A phenylalanine in a surface loop is the landmark of this site, lying beside a helical stretch rich in acidic side chains. The target is a cyanobacterial protein, the cytotoxic translational repressor of a toxin-antitoxin stability system, and the binder is a nanobody. All structures and outcomes here are model predictions, with no experiment behind them.

Target: MATRYHLKVHPKVTSEDVHILPEDLKTDFEEIFKPVLQEDPHKCDFLPWHNLTGGLQNYRALEIEWEGDPNAYRLVYRICEKPAPKRVEILSFAEHDPAYEKAKERLRRRRNK

Starting nanobody: QVQLQESGGGLVQAGGSLRLSCAASGSDFSSYVFDWDRQAPGKQRELVATILRTRRTYYADSVKGRFTISRDNAKNTVYLQMNSLKPEDTAVYYCNAWRFPETGGKEEYWGQGTQVTVSS

Modelled complex:
């Protein structure tokens, strides 16, 4: 049995990003996306994802459809195996371009601390 | 507990259509995510389609545009409309219900399966 990953959600995902999501995506975030990532963030069950590059090197994005558009939303995260405990860090969850812009800004601020 | 019973399978010619049904008995139908999976002889079971309790859907690339998953929470039933069927769609189709309860790991139930055979 694989051990579940810990979940570290960036504070601005909770305080900003979630509040502007459609209600159904708020529901899916808590009931599906979080648990799926905790169970196996490498496979992500049925959820499509891809690796990111450049300023988001080593991050991934879940590809989240809305109203038939598979490019509508992105959930940006990374998988941290070390140091213990292993965890998934969620950096942003927003419409496509804002998701990447917010992720880059939030990552830059973390590095400057 | 949830029990699932698939129906609607059968023999159909290529290019034809079938509609599968998955009747659920037990409590709390509306809280589950439902999948249709399929397994051809000698192959591994593969995901075909998923429908969330918010009715958002996901499809395998091999069936996109041809298959449609839907749910009727009032009738406790999930459907798979299969159009433009190909011989490669021949398999046993399984209904699966699952969720992540607040206090635990994945809760999951499977049906017995229904055979779909697509002839040339």
């Amino acid at each position: 049995m694989a051990t579940r990953y810990h979940l570290k959600v960036h504070p601005k995902v909770t305080s900003e990003d979630v509040h502007i999501l459609p209600e159904d995506l708020k529901t899916d975030f808590e009931e599906i996306f979080k648990p799926v990532l905790q169970e196996d963030p490498h496979k992500c069950d049925f959820l499509p994802w891809h690796n990111l590059t450049g300023g988001l090197q080593n991050y991934r994005a879940l590809e989240i459809e809305w109203e038939g558009d598979p490019n509508a939303y992105r959930l940006v995260y990374r998988i941290c195996e070390k140091p213990a405990p292993k965890r998934v860090e969620i950096l942003s969850f927003a419409e496509h371009d804002p998701a990447y812009e917010k992720a880059k800004e939030r990552l830059r601020r973390r590095r400057n601390k | 507990q949830v029990q699932l019973q698939e129906s609607g399978g059968g023999l159909v010619q290529a290019g034809g259509s079938l509609r599968l049904s998955c009747a659920a008995s037990g409590s709390d139908f509306s809280s589950y995510v439902f999948d249709w999976d399929r397994q051809a002889p000698g192959k591994q079971r593969e995901l075909v389609a998923t429908i969330l309790r918010t009715r958002r859907t996901y499809y395998a690339d091999s069936v996109k545009g041809r298959f449609t998953i839907s749910r009727d929470n009032a009738k406790n039933t999930v459907y798979l409309q299969m159009n433009s069927l190909k011989p490669e769609d021949t398999a046993v189709y399984y209904c699966n219900a699952w969720r992540f309860p607040e206090t635990g790991g994945k809760e999951e139930y499977w049906g017995q399966g229904t055979q779909v055979t697509v002839s040339s």

Numbering runs sequentially along each chain rather than by an antibody scheme. The landmark is target F46, initially contacted by the binder's framework L47, by T50, L52 and Y58 in CDR2, and by W98 in CDR3. Each variant is built on the running best and compared with it.

## Variant 1: Y58R

Binder Y58, in CDR2, rests against target F46, L47 and P48. What happens when it becomes arginine?

Prediction: The swap is predicted to be severely damaging, and no reliable complex emerges. A flexible, charged side chain probably cannot replace a flat ring on this nonpolar patch.

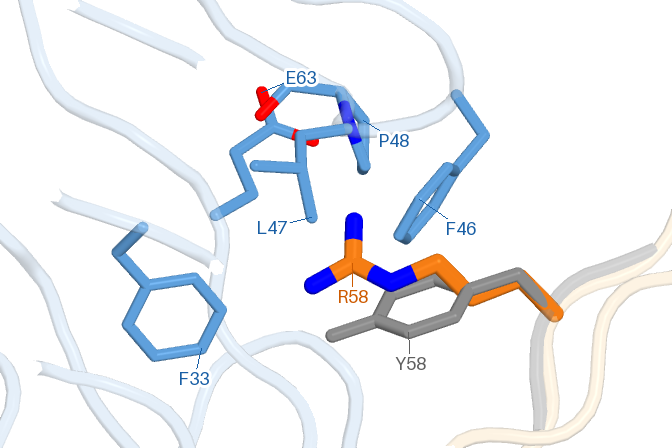
Y58R laid onto the earlier pose near target F46, L47 and P48, with the old side chain gray, the new one orange and target residues blue. In every panel, a dashed line is a polar contact in that particular model; the text counts only contacts that most of the models share.

## Variant 2: Y58E

How does a negative charge fare in place of Y58, against the same target loop?

Prediction: Computed binding goes down sharply, and the pose is uncertain. Since both charges do badly, the likely problem is losing the ring and putting a charge against hydrophobic residues.

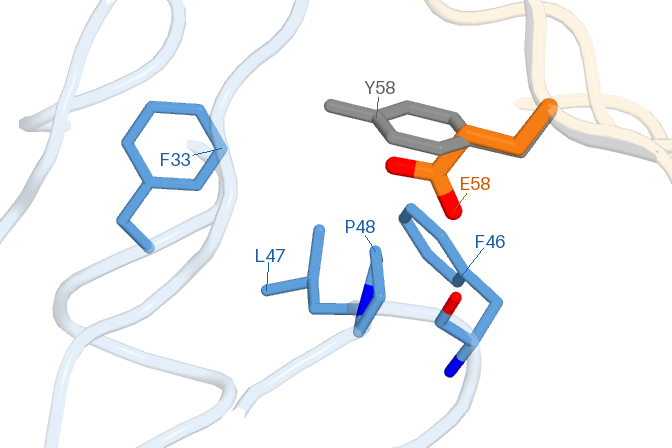
Y58E laid onto the earlier pose, beside target F46, L47 and P48.

## Variant 3: F100R

In CDR3, binder F100 leans on P35 in a target helix. What does arginine do here?

Prediction: Predicted affinity is lower, with no dependable pose. Acidic target residues lie nearby, but any attraction to them apparently fails to make up for the ring's packing on proline.

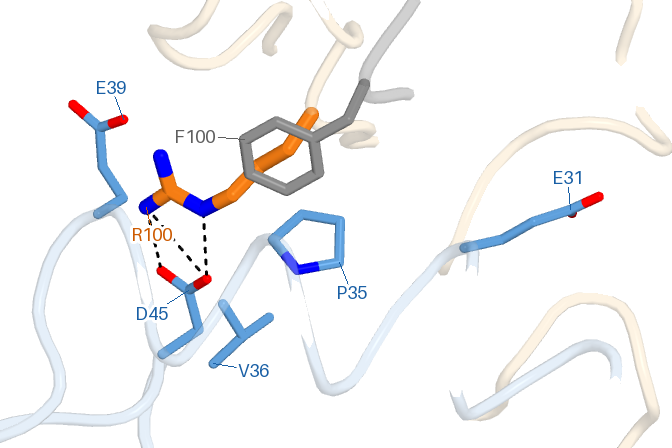
F100R with target E31, P35, V36 and E39.

## Variant 4: R53E

Binder R53, in CDR2, forms a salt bridge with target E31. What follows from reversing its charge?

Prediction: This is a much poorer predicted binder, and it cannot be placed with confidence. The glutamate would face target E31 and D28, so repulsion is a plausible cause.

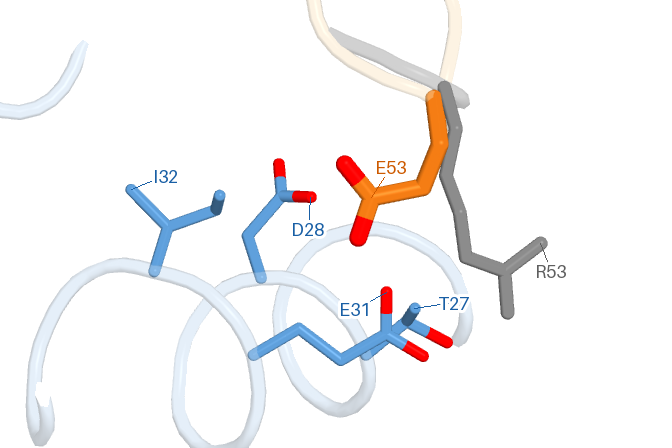
R53E laid onto the earlier pose, near target D28, E31 and I32.

## Variant 5: E102P

Binder E102 sits in CDR3 and makes no lasting contact with the target. What is the effect of proline?

Prediction: The swap is computed to be favorable, and E102P joins the running best. Proline makes no lasting contact either, so the contacts offer no explanation. It may stiffen the loop, or help by removing a negative charge from a binder facing an acidic surface.

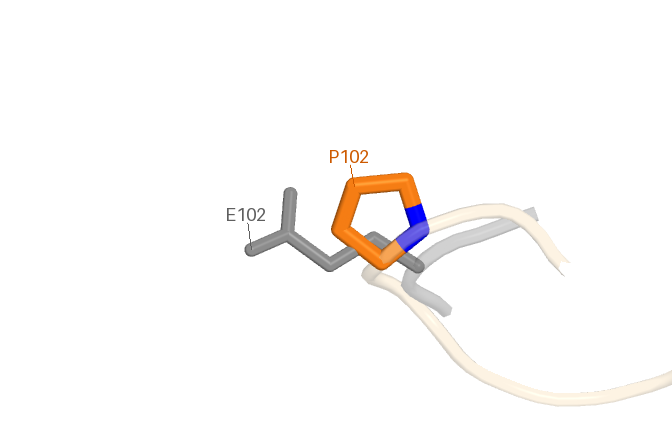
E102P, with no target residue close enough to be drawn.

## Variant 6: L52I and R56L

In CDR2, L52 touches target I32 and F46. Binder R56 lies against target L25, forms salt bridges with D28 and E65, and hydrogen bonds to the E65 backbone. How do isoleucine at 52 and leucine at 56 fare together?

Prediction: Computed binding goes down. I52 keeps the same partners, while L56 merely rests against target E65. Binder R53 and R55 gain salt bridges to target D28 and D24, and binder V33 meets target I32, but binder T54 loses its packing on D24 and T27 and its hydrogen bond to D28. Lost hydrogen bonding may be the cost, though neither swap can be blamed alone.

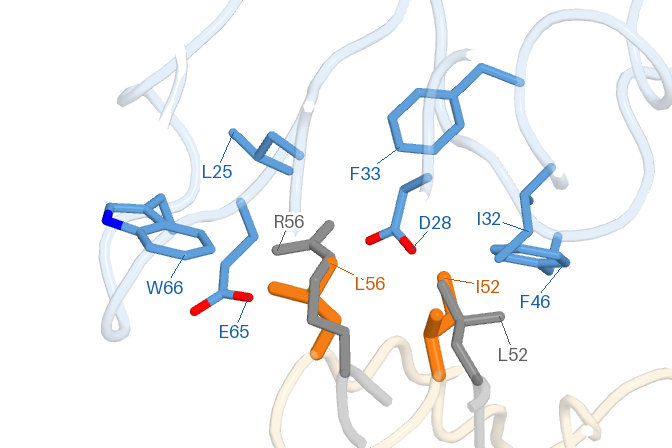
L52I and R56L among target D28, I32, F46 and E65.

## Variant 7: F100L and G104V

In the running best, F100 contacts target P35 and E39, while G104, also in CDR3, grazes target R4. What if they become leucine and valine?

Prediction: The pair is predicted to be highly damaging, leaving no trustworthy pose. Leucine may cover the proline less well than a ring, or valine may strain a loop that relies on glycine's flexibility.

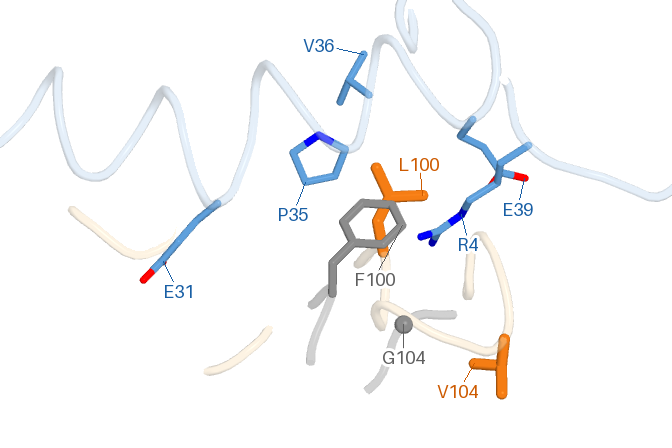
F100L and G104V near target R4, P35 and E39.

## Variant 8: T54S and F100Q

Binder T54, in CDR2, sits against target D24, T27 and D28 and hydrogen bonds to D28. What comes of serine here, with glutamine replacing F100 over target P35 and E39?

Prediction: Predicted affinity is far lower, and the binding mode is unresolved. Serine retains a hydroxyl whereas glutamine gives up the aromatic ring, making F100Q the likelier cause, though it is not tested alone.

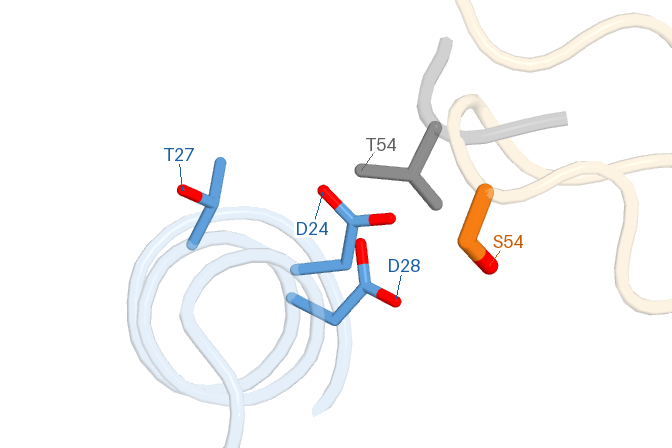
T54S beside target D24, T27 and D28.

## Variant 9: T54S and F100D

What if serine again replaces T54 beside target D28, and aspartate takes the place of F100 over target P35 and E39?

Prediction: The combination is computed to be very unfavorable, again without a credible complex. Aspartate would both remove the ring and bring a negative charge near target E39, which may account for much of the loss.

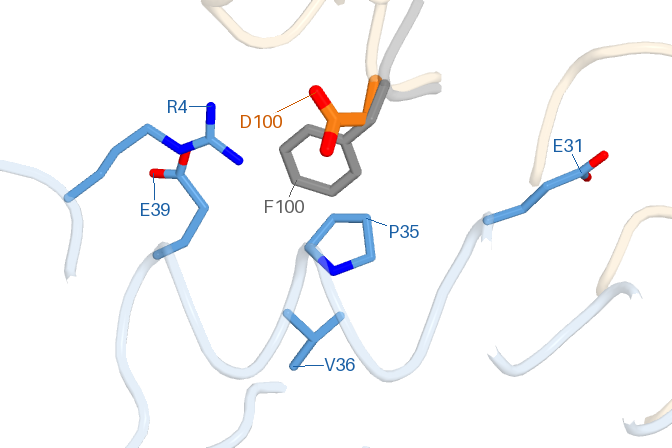
F100D laid onto the earlier pose, near target P35, V36 and E39.

## Variant 10: R56S

Binder R56 still touches target L25, pairs with D28 and E65, and bonds to the E65 backbone. What does serine do in its place?

Prediction: This is a much better predicted binder, so R56S is carried forward. S56 hydrogen bonds to target E65, and the backbone of binder T57 now does so too. Binder Y58 gains packing on E65 and a hydrogen bond to its backbone, while binder L52 and T54 lose touch with target I32 and T27, respectively.

A small polar side chain seems to let CDR2 settle closer to E65, outweighing the lost salt bridges. The leucine tried earlier is bulkier and has no hydroxyl to offer.

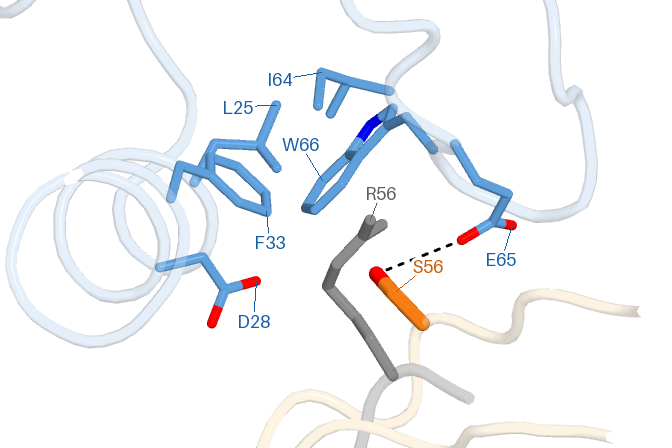
R56S with target L25, D28, I64 and E65.

## Variant 11: V33T

Binder V33, in CDR1, only brushes target I32. How does threonine compare?

Prediction: The swap is predicted to be tolerated, with essentially no change, and valine stays. T33 brushes I32 just as lightly, and binder T54 regains contact with target T27. Such a marginal position probably cares little which of these similarly shaped residues it holds.

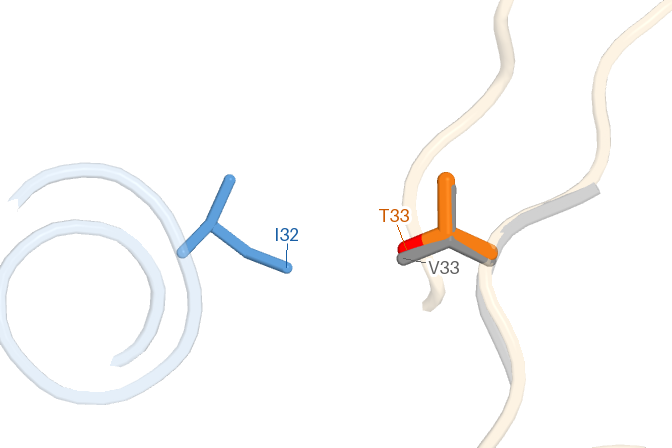
V33T next to target I32.

## Variant 12: Y58H

Binder Y58 now lies against target F46, L47, P48 and E65, and hydrogen bonds to the E65 backbone. What happens with histidine?

Prediction: Computed binding drops steeply, and no pose is convincing. The smaller, more polar ring probably cannot both cover the nonpolar patch and reach that backbone.

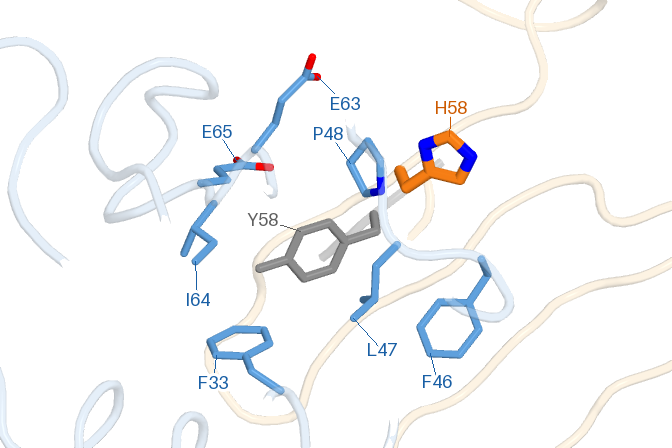
Y58H near target F46, L47, P48 and E65.

## Variant 13: Y58I

How does isoleucine fare in place of Y58, between the target's F46 loop and E65?

Prediction: Predicted affinity is much lower, with the placement again in doubt. Hydrophobicity alone appears insufficient. Taken together, the swaps at 58 suggest a need for tyrosine's broad ring, and perhaps its hydroxyl.

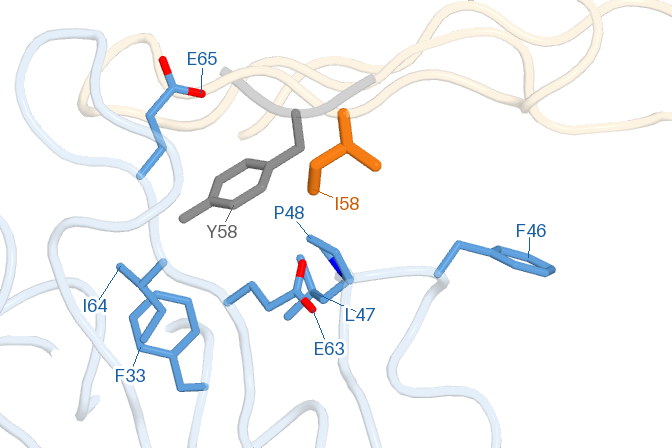
Y58I near target F46, L47, P48 and E65.

## Variant 14: T54N and F100W

Binder T54 touches target D24 and hydrogen bonds to D28, while F100 covers target P35, V36 and E39. What do the larger asparagine and tryptophan bring?

Prediction: The result is a poorer predicted binder. N54 keeps the D24 contact and the D28 bond and reaches target W66. W100 stays on P35 and E39 but trades V36 for R4. Binder L52 regains target I32, while binder K106 loses its salt bridge to target D45. The larger ring may displace CDR3, but the two swaps cannot be separated.

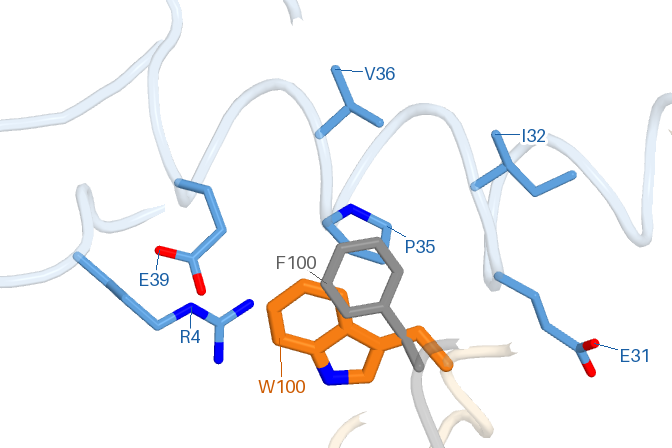
F100W among target R4, P35, V36 and E39.

## Variant 15: R53N

What happens when binder R53, the salt-bridge partner of target E31, becomes a neutral asparagine?

Prediction: Computed binding holds about level, and the running best keeps arginine. N53 only skims target D28, E31 and I32. The salt bridge thus seems dispensable, which points to repulsion as the trouble with R53E.

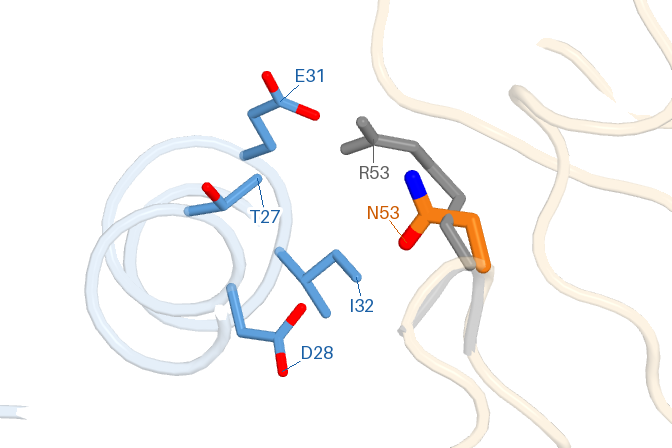
R53N near target D28, E31 and I32.

## Variant 16: T54S and W98F

Binder T54 contacts target D24 and D28, hydrogen bonding to the latter, and W98 in CDR3 rests on target I32 and F46. How do serine at 54 and phenylalanine at 98 work together?

Prediction: The pair is predicted to be advantageous, and both swaps are kept. S54 preserves the D24 contact and the D28 bond. F98 stays on F46 but leaves I32, which binder L52 now touches, and binder S56 adds a hydrogen bond to the target E65 backbone.

Smaller side chains may allow a closer fit, though neither swap can take sole credit. The result also suggests that the losses in variants 8 and 9 stem mainly from replacing F100.

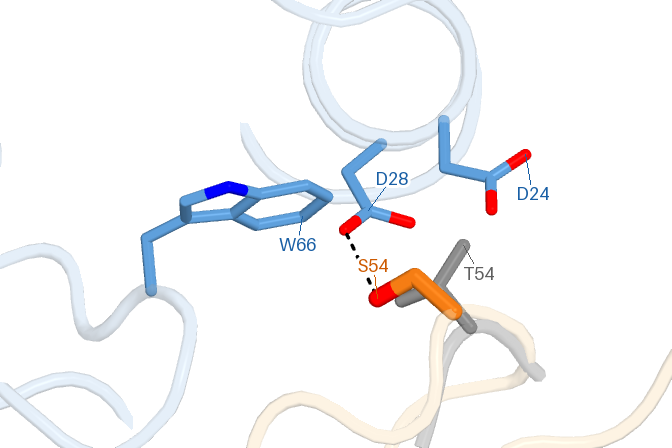
T54S with target D24, D28 and W66.

## What the target wants

The best design overall is variant 16, which carries T54S, R56S, W98F and E102P. Its interface is modelled with confidence, and its predicted affinity is far higher than that of the starting nanobody.

Final nanobody: QVQLQESGGGLVQAGGSLRLSCAASGSDFSSYVFDWDRQAPGKQRELVATILRSRSTYYADSVKGRFTISRDNAKNTVYLQMNSLKPEDTAVYYCNAFRFPPTGGKEEYWGQGTQVTVSS

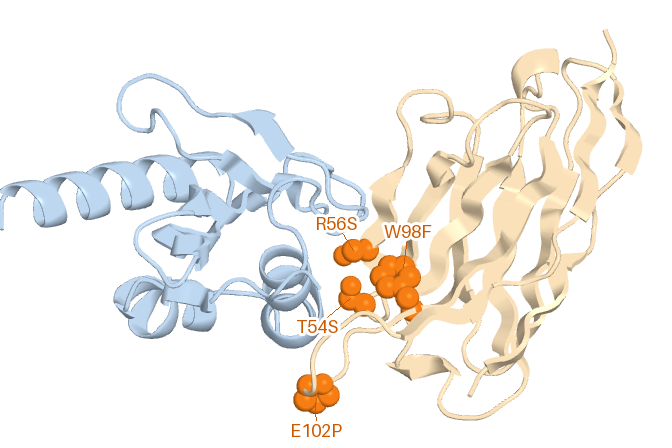
The final complex, with the target pale blue, the binder pale orange and the side chains that differ from the start as orange spheres.

The predictions favor a nonpolar cluster around target F46, supplied by binder L47, T50, L52, Y58 and F98. Tyrosine at 58 outperforms every replacement tried and extends the contact to target L47, P48, I64 and E65. Phenylalanine is preferred at 100, over target P35 and V36, although only arginine is tested there as a lone swap.

Along the acidic edge, the predictions favor small hydrogen-bonding side chains: serine at 56 for target E65, and serine or threonine at 54 for target D28. Proline is favored at 102, away from direct contact. Salt bridges are not automatically valuable, since 53 accepts asparagine and 56 does better with serine. The bridge from binder K106 to target D45 is never probed directly, nor is the possibly repulsive approach of binder D35 to that same aspartate.

The predictions argue against giving up the tyrosine at 58, against charged or polar residues at 100, and against an acidic side chain at 53 facing target E31.